Scientist: The target is a RiboL-PSP-HEPN domain-containing protein from unclassified Anaerolineae.

Its sequence: MSDNQDNSAQMYKKLIRFFLEREIASFYEFLKTLDEGLSIRRQELSANIDIASSKLDGIDKNDERRKELINLMVEAEQVKGFTNLLRQSFLTSLYSFMELWLVRECHLDSKRRDGGESYKSTKGKGIEKVKKYFSSIMASDYPFGSSQDWLWIKNFQLLRDCIIHRQGSLTGFSDFEIDSTLVKFIDRENGLSLFGIDNKQVFIEYEFCLKALQTVHRFMLALFAL

The starting minibinder: MKTKEEVIEETRKMLEEEGVDEELIEELLDLLEALIEMAARMGNPDIFKDLPEAIEGIAEEASSPEDRENILKVGKVLEEAKKEVEKVLES

Predicted complex (target, then binder):
């Protein structure tokens, strides 16, 4: 009985590893394609802005060429905003992917142990519930208590919440206090910055998206002992 | 056109016909459902394209001929599920 259970668990882990790696590879390819397309468009606009700007030397105000330059600059700002929205979507999709896998693994592990009762009775939601469940059944707090990746993922969750509930804005509906943990994370993290009116909108660079993907990938491999 | 739920139920029946252990059936069906949901959300209909290579790799690592046979049975059923999943994702 226990030998058959061990063999089934090993086949299941290998299938999980295979599909996990395929989904992670899909995220890497999506991020690469997004960045390449956005870089091409930004370079085109920059070149067109330079050309339009060079046509203005010695030209009086109210010229149609000035209107052309202004239109290009508006388009460049729109591309910047669109880029940020796409990166926000990438990050929320990545977080949801991680949460789904972690929660389903807890559910399945609990079913094998006691018909699902231990996970059902674990308090909390989302990845906090996942942490509590695994901490209760493992002999060590790895990867949660001893991993910088877990601490980083907790900050990533705050950013994801800001994206989903506030579209990446630090200004709240009721002007409530901005979460100081999220602000400190944005200040310290390469690839995050603030922009827009009053510097309250989170701007996301490619480097942050890549770090998030690498961190999620590494954490999930560690948790599933892959 | 079949629904996600119909694909999962048909896959359950095929795994039962192959004699796959009931506990493994539940694990495989939960995995299949998760993969369908992720593929639909991510727009990646090719989630199963390397499945034959994965099954062969796992089978090569099997510790016994019985384990190898069970792995290949599961792989056969998942290949049939792949055909139906691709149809679901295209609709």
């Amino acid at each position: 009985m226990s030998d058959n259970q061990d063999n089934s668990a090993q086949m299941y882990k290998k299938l999980i590893r295979f599909f996990l790696e395929r989904e992670i590879a899909s995220f890497y390819e999506f991020l690469k394609t997004l960045d390449e397309g956005l870089s091409i468009r930004r370079q085109e606009l920059s070149a067109n802005i330079d050309i339009a700007s060079s046509k203005l030397d010695g030209i009086d105000k109210n010229d149609e060429r000035r209107k052309e330059l202004i239109n290009l600059m508006v388009e460049a700002e729109q591309v910047k905003g669109f880029t940020n929205l796409l990166r926000q979507s990438f990050l929320t999709s990545l977080y949801s992917f991680m949460e789904l896998w972690l929660v389903r693994e807890c559910h399945l592990d609990s079913k094998r142990r006691d018909g699902g009762e231990s996970y059902k009775s674990t308090k909390g939601k989302g990845i906090e519930k996942v942490k509590k469940y695994f901490s209760s059944i493992m002999a060590s707090d790895y990867p949660f208590g001893s991993s910088q990746d877990w601490l980083w993922i907790k900050n990533f969750q705050l950013l994801r919440d800001c994206i989903i509930h506030r579209q990446g804005s630090l200004t709240g509906f009721s002007d409530f206090e901005i979460d100081s943990t999220l602000v400190k994370f944005i200040d310290r993290e390469n690839g995050l910055s603030l922009f827009g009116i009053d510097n309250k909108q989170v701007f996301i660079e490619y480097e942050f998206c890549l770090k998030a993907l690498q961190t999620v990938h590494r954490f999930m491999l560690a948790l599933f002992a892959l | 056109m079949k629904t996600k739920e119909e694909v999962i139920e048909e896959t359950r029946k095929m795994l039962e016909e192959e004699g796959v252990d009931e506990e493994l059936i539940e694990e495989l069906l939960d995995l299949l459902e998760a993969l369908i949901e992720m593929a639909a959300r991510m727009g990646n209909p090719d989630i199963f394209k390397d499945l034959p290579e994965a099954i062969e790799g796992i089978a090569e690592e099997a510790s016994s001929p019985e384990d190898r046979e069970n792995i290949l049975k599961v792989g056969k059923v998942l290949e049939e599920a792949k055909k139906e999943v691709e149809k679901v994702l295209e609709s």

Every structure and outcome here is a computed prediction, untested by experiment.

Does E26L+V74A tend to improve or spoil binding?

Colleague: It tends to spoil predicted binding. Binder Val74, in helix 4, rests against target Met11, while Glu26, in helix 2, only grazes target Lys111. The variant has no reliable pose. Alanine may be too short to cover the methionine, but either mutation could be responsible.

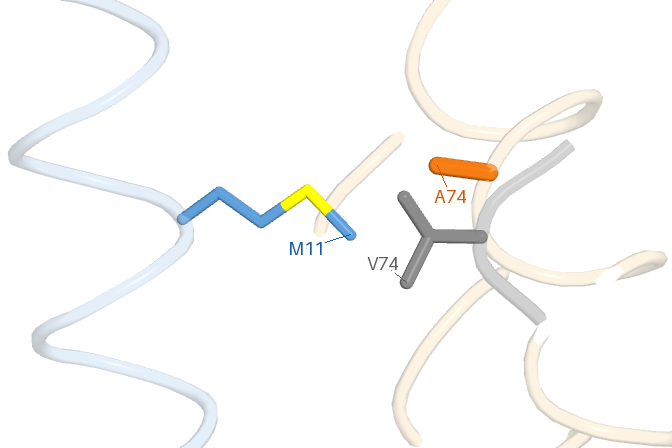
V74A beside target Met11, with the old side chain gray, the new one orange and the target's residues blue. Dashes in these pictures mark polar contacts in a single prediction; only those that persist from model to model count as bonds in the text.

Scientist: Quick check on E23D+V74Y: gain, loss, or wash?

Colleague: A large predicted loss. Binder Glu23, in helix 2, starts out just brushing target Gln5 and Arg112. Tyrosine may be too bulky for valine's place against target Met11, though the variant cannot be placed well enough to tell.

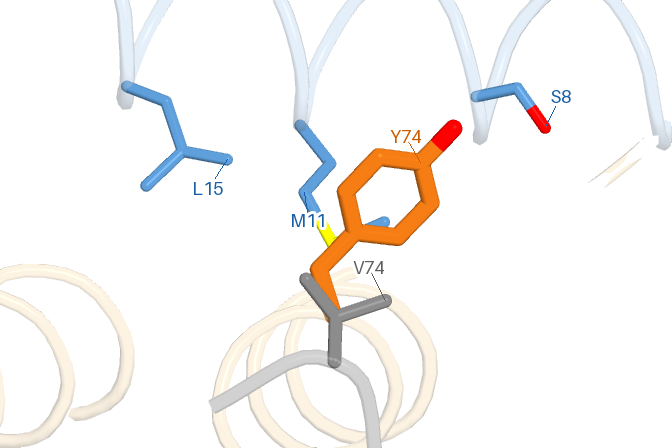
V74Y laid onto the earlier pose, with target Ser8, Met11 and Leu15.

Scientist: Is binding worse or better with E23A+K49E?

Colleague: Neither; it is predicted to be about the same. Binder loop residue Lys49 sits near the similarly charged target Arg22, and glutamate makes that pairing a salt bridge. However, binder Ala23 makes no lasting contact and Leu24 loses target Met11, perhaps offsetting any benefit. The starting design remains the current lead.

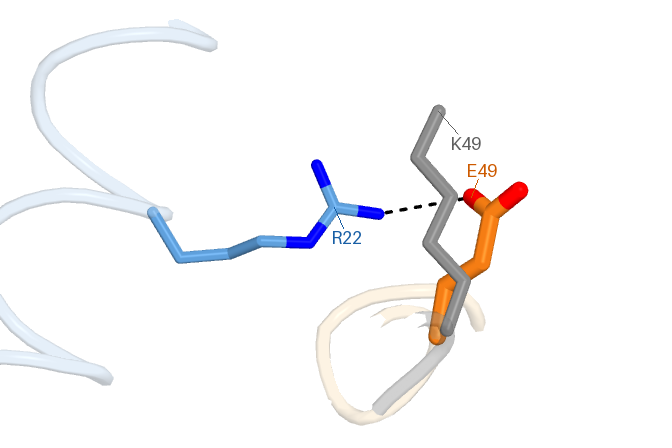
K49E beside target Arg22.

Scientist: Say we engineer I47E+L51F into the binder. Gain, loss, or no real change?

Colleague: A large loss in modelled binding, with no dependable pose. Loop residue Ile47 lightly touches target Phe19, Arg22 and Glu23, and Leu51, in helix 3, skims target Phe18 and Phe19. The new glutamate might repel target Glu23, or the new ring might crowd the phenylalanines.

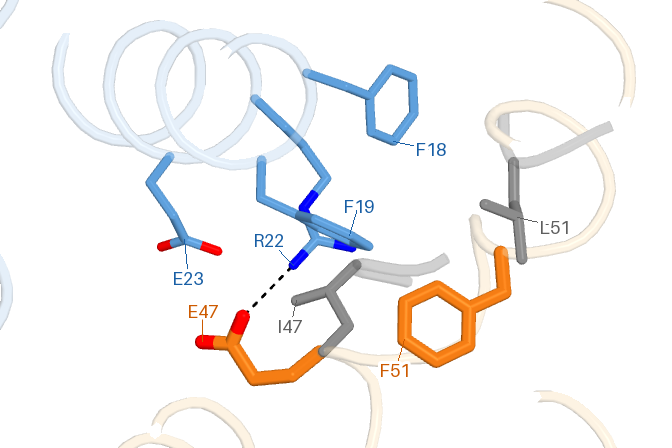
I47E+L51F with target Phe18, Phe19, Arg22 and Glu23.

Scientist: Which direction does affinity move with L24F+A54F?

Colleague: Upward, in the prediction. In helix 2, Leu24 lies against target Met11, and phenylalanine extends that to Ser8 and Tyr12. In helix 3, Ala54 meets target Phe18, and phenylalanine adds Lys14 and Leu15. The rings plausibly fill space the smaller side chains leave open. This variant becomes the current lead.

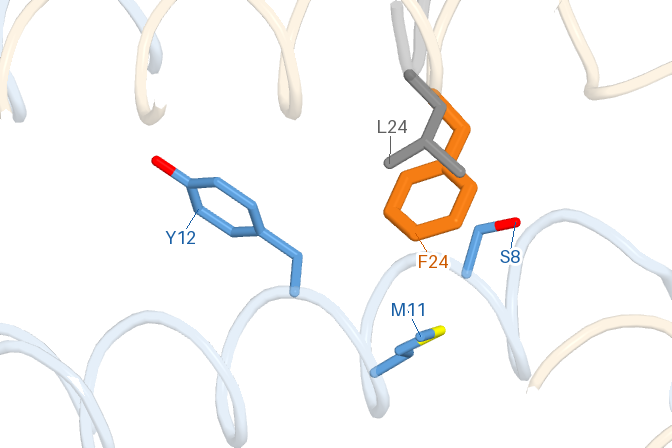
L24F with target Ser8, Met11 and Tyr12.

Scientist: Characterise the effect of R41L+I47V on binding.

Colleague: Favourable: predicted binding improves, and both mutations carry forward. Arg41, in helix 2, grazes target Ser96, whereas leucine has no consistent partner. Binder Val47 keeps isoleucine's contact with target Glu23, and binder Met38 trades target Trp101 for Phe27. These contacts do not clearly explain the gain.

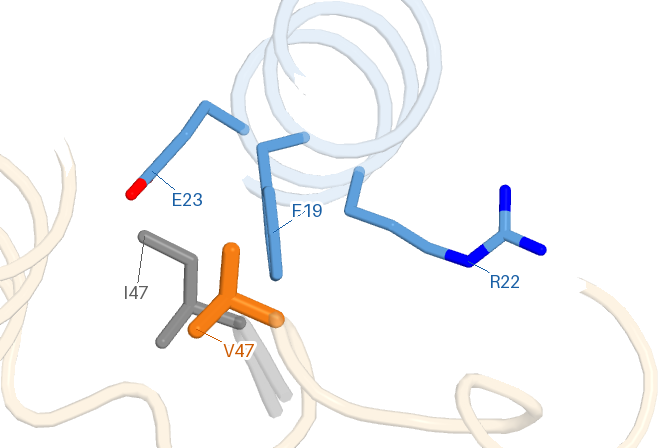
I47V with target Phe19, Arg22 and Glu23.

Scientist: Would L28Q+D46N tend to improve or spoil binding?

Colleague: It is expected to spoil it badly, and the pose becomes uncertain. Leu28, in helix 2, only brushes target Leu15, as loop residue Asp46 does target Arg22. Glutamine might disturb the binder's own hydrophobic packing, while asparagine removes a negative charge near the arginine.

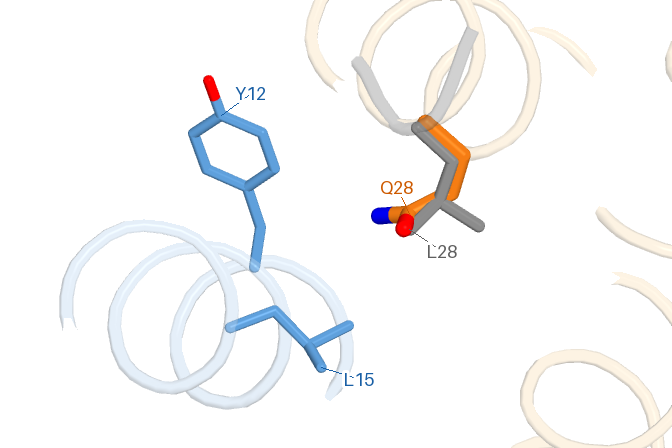
L28Q with target Tyr12 and Leu15.

Scientist: And I55M+L78F: gain, loss, or wash?

Colleague: A large computed loss. Ile55, in helix 3, skims target Met11 and Leu15, and methionine settles against Leu15. In helix 4, Leu78 contacts target Leu15, but phenylalanine meets Phe19 instead. Binder Val47 also gains target Phe19, so the contacts offer no obvious reason for the drop.

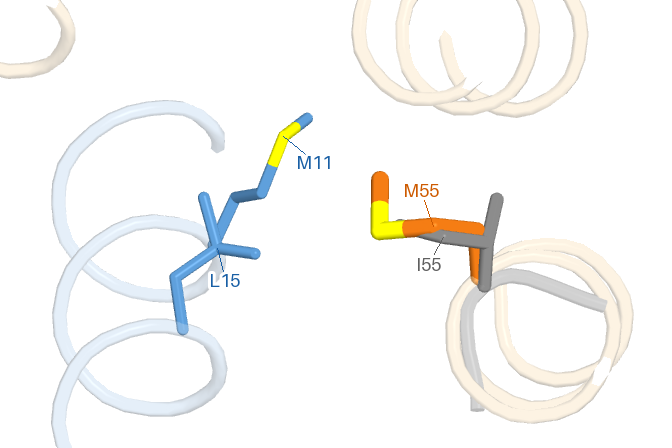
I55M with target Met11 and Leu15.

Scientist: Is binding worse or better with E23D+L35F?

Colleague: Far worse, as modelled, with no trustworthy pose. In the current lead, binder Glu23 hardly reaches target Gln5, while Leu35, in helix 2, leans on target Phe19. A ring may not fit there, but E23D also appears in an earlier losing variant and cannot be excluded.

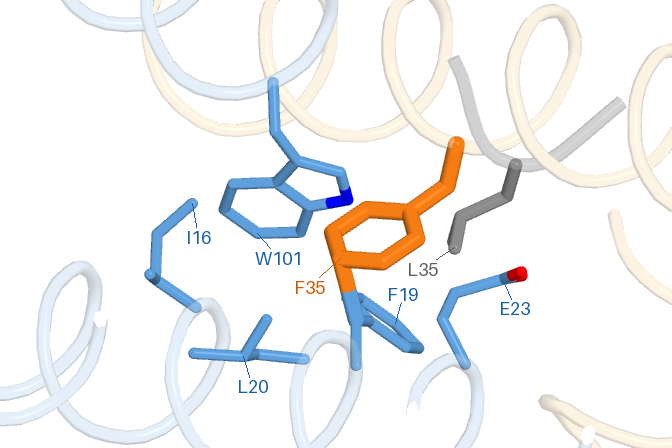
L35F with target Ile16, Phe19, Leu20, Glu23 and Trp101.

Scientist: Suppose we put in L31W+F54M. Gain, loss, or no real change?

Colleague: A large predicted loss. Leu31, in helix 2, sits against target Phe19 and Trp101. Tryptophan also reaches target Ile16, Leu20, Glu23 and Phe97, but the pose shifts. Binder Met54 keeps only target Phe18, and binder Phe24 leaves target Ser8 and Met11. The bulky indole may gain its contacts at the expense of the fit elsewhere.

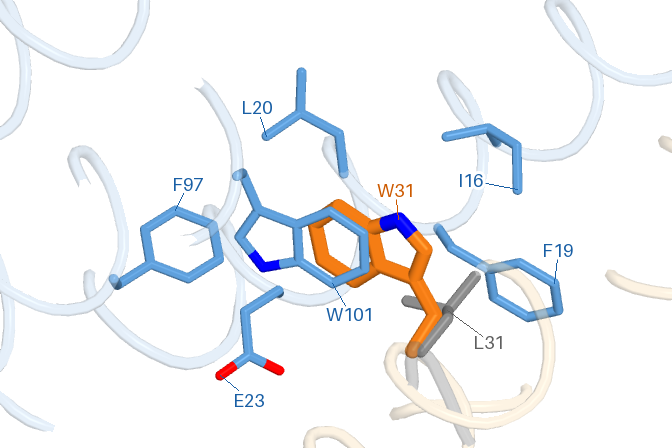
L31W, the old binder laid onto the new pose, with target Ile16, Phe19, Leu20, Glu23, Phe97 and Trp101.

Scientist: Which way does affinity move with N44E+D67N?

Colleague: Sharply downward, by prediction. Loop residue Asn44 hydrogen-bonds to target Ser26, and Asp67, in helix 4, to target Asn7. Changing the length or charge of these side chains could disrupt either bond, although the variant's placement is too uncertain to show it.

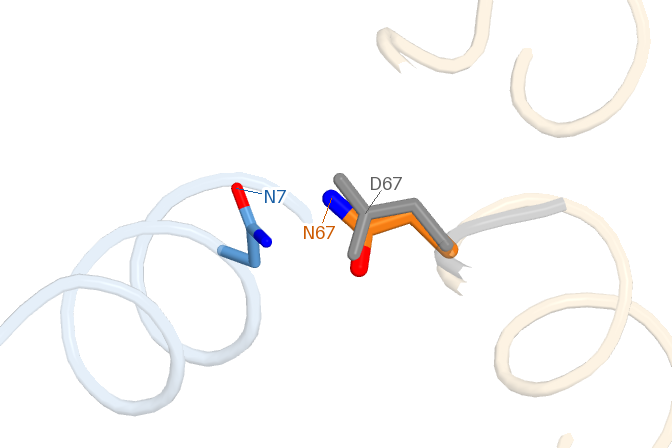
D67N laid onto the earlier pose, with target Asn7.

Scientist: How would you characterise M38T+N70L?

Colleague: Favourable: modelled binding improves, making this the current lead. Met38, in helix 2, touches target Glu23, Phe27, Phe97 and Leu100. Threonine keeps Glu23 and Phe97 and hydrogen-bonds to target Trp101, whose indole NH is a natural partner for a hydroxyl. In helix 4, Asn70 has no regular partner, and leucine just reaches target Ser8. Binder Leu41 also gains target Ser96, and binder Ile58 gains target Met11. The new bond may help, but neither mutation is tested alone.

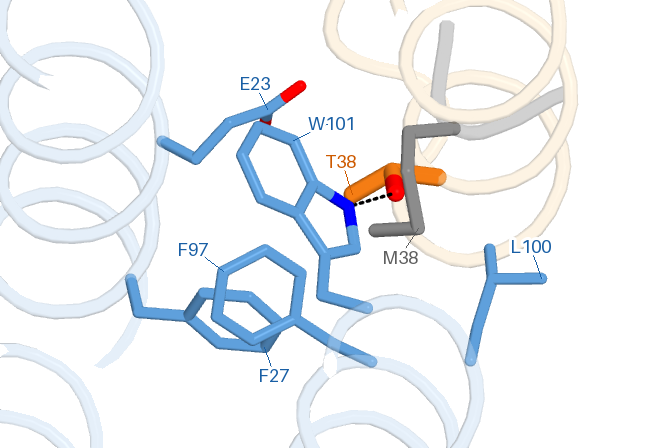
M38T with target Glu23, Phe27, Phe97, Leu100 and Trp101.

Scientist: Does F24Y+L70T tend to improve or spoil binding?

Colleague: It spoils predicted binding severely. Binder Tyr24 keeps target Ser8 and Met11 but loses Tyr12, and binder Thr70 gives up the faint contact with target Ser8. The hydrogen bond from binder Asn44 to target Ser26 also goes. Tyrosine's hydroxyl may be hard to accommodate where the plain ring fits.

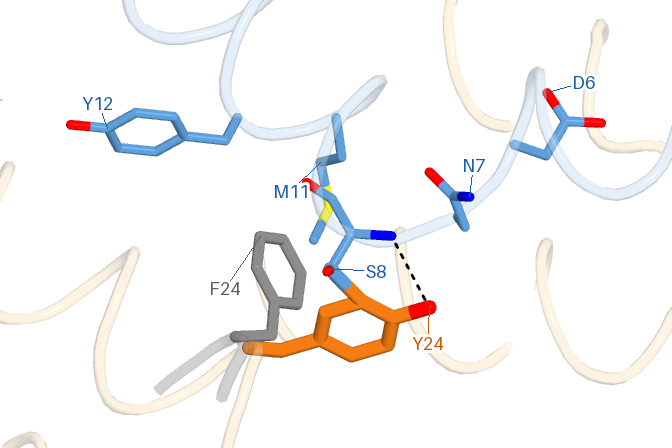
F24Y with target Asp6, Asn7, Ser8, Met11 and Tyr12.

Scientist: Quick check on F54I+V74M: gain, loss, or wash?

Colleague: A large modelled loss. Binder Met74 still meets target Met11, but Ile54 holds only target Phe18, giving up Lys14 and Leu15. Like alanine and methionine at this position, isoleucine seems unable to span the patch that the ring covers.

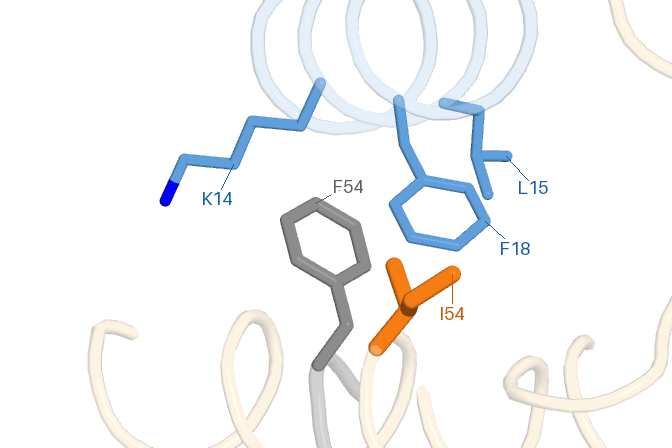
F54I with target Lys14, Leu15 and Phe18.

Scientist: Is binding worse or better with V47L+F54I?

Colleague: Far worse, in the prediction. Binder Val47 nestles against target Arg22 and Glu23, whereas leucine makes a backbone hydrogen bond to Arg22. Binder Ile54 again keeps only target Phe18, and Asn44 loses target Ser26. The repeat casts suspicion on F54I without isolating it.

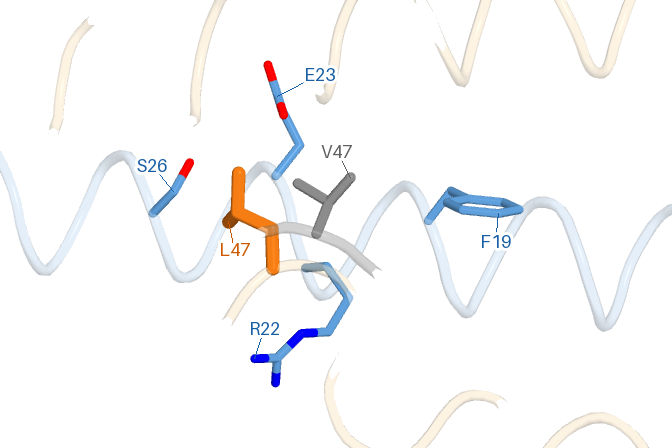
V47L with target Phe19, Arg22, Glu23 and Ser26.

Scientist: Say we introduce L35G+E37S. Gain, loss, or no real change?

Colleague: A large loss is expected, and no convincing pose emerges. Binder Leu35 lies against target Phe19 and Trp101, and binder Glu37 against target Leu100. Shrinking both probably removes that packing, and glycine may also destabilise helix 2.

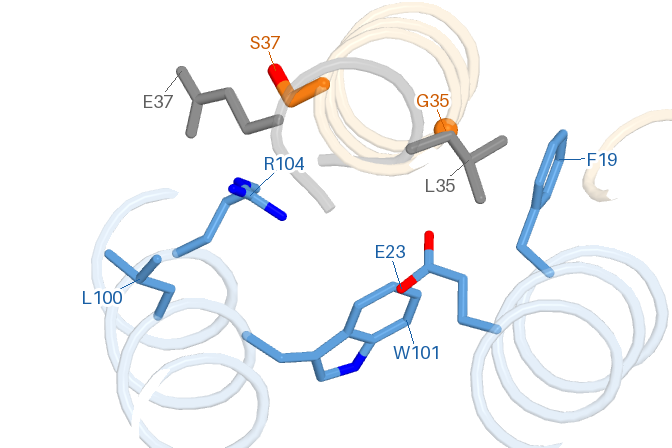
L35G+E37S with target Phe19, Glu23, Leu100, Trp101 and Arg104.

Scientist: Where does affinity go with D30N+N44D?

Colleague: Steeply downward, as computed, leaving the pose unresolved. Asp30, in helix 2, forms a salt bridge with target Arg104, which neutral asparagine cannot keep. Binder Asn44 hydrogen-bonds to target Ser26. Both acidic replacements there occur in losing variants, so its amide may matter.

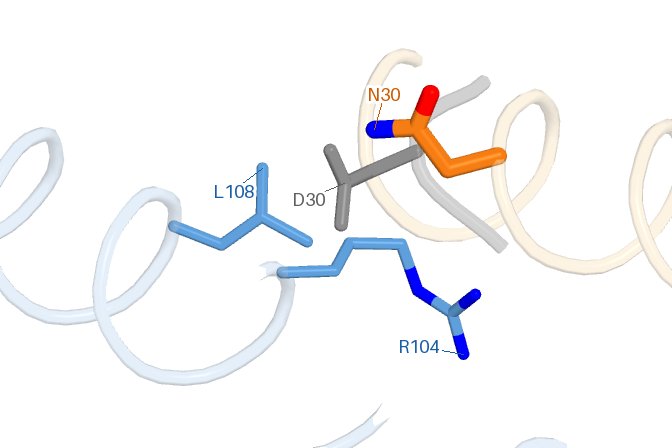
D30N with target Arg104 and Leu108.

Scientist: Characterise the effect of F24L+T38M.

Colleague: Unfavourable: predicted binding suffers with these starting residues restored. Binder Leu24 loses target Tyr12, while Met38 regains target Phe27 and Leu100 but lacks the hydrogen bond to Trp101. This suggests that Phe24, Thr38 or both contribute to the current lead.

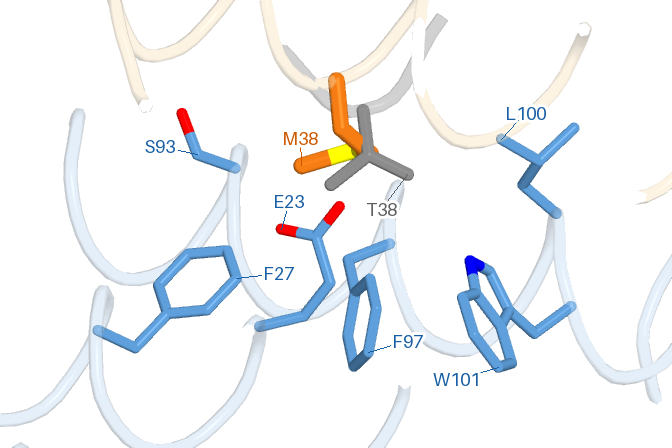
T38M with target Glu23, Phe27, Ser93, Phe97, Leu100 and Trp101.

Scientist: Which design comes out best overall?

Colleague: The one carrying L24F+M38T+R41L+I47V+A54F+N70L. It is predicted to bind far better than the start, with a confidently modelled interface.

Its sequence: MKTKEEVIEETRKMLEEEGVDEEFIEELLDLLEALIETAALMGNPDVFKDLPEFIEGIAEEASSPEDRELILKVGKVLEEAKKEVEKVLES

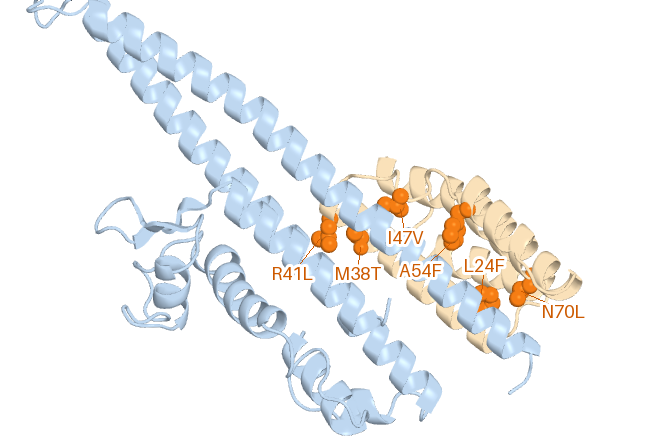
The final complex, with the target pale blue, the binder pale orange and side chains that differ from the start as orange spheres.

Scientist: So what does this target want from a binder?

Colleague: The predictions favour a closely fitted hydrophobic face. Phenylalanine at binder position 24 covers target Ser8, Met11 and Tyr12, and another at 54 covers target Lys14, Leu15 and Phe18. Leucines at 31 and 35 meet target Phe19 and Trp101, while binder Val74 and Leu78 meet target Met11 and Leu15, respectively.

Around that face, they favour a compact valine at 47 and matched polar partners: binder Thr38 for target Trp101, Asn44 for target Ser26, and Asp67 for target Asn7. Acidic residues along helix 2, including Asp30, complement target Arg104, Lys111 and Arg112.

They disfavour replacing either of those phenylalanines, putting aromatic rings at 31, 35, 51, 74 or 78, stripping back 35 or 74, neutralising 30 or 67, and making 44 or 47 acidic. Because the mutations come in pairs, each preference at a single position remains an inference.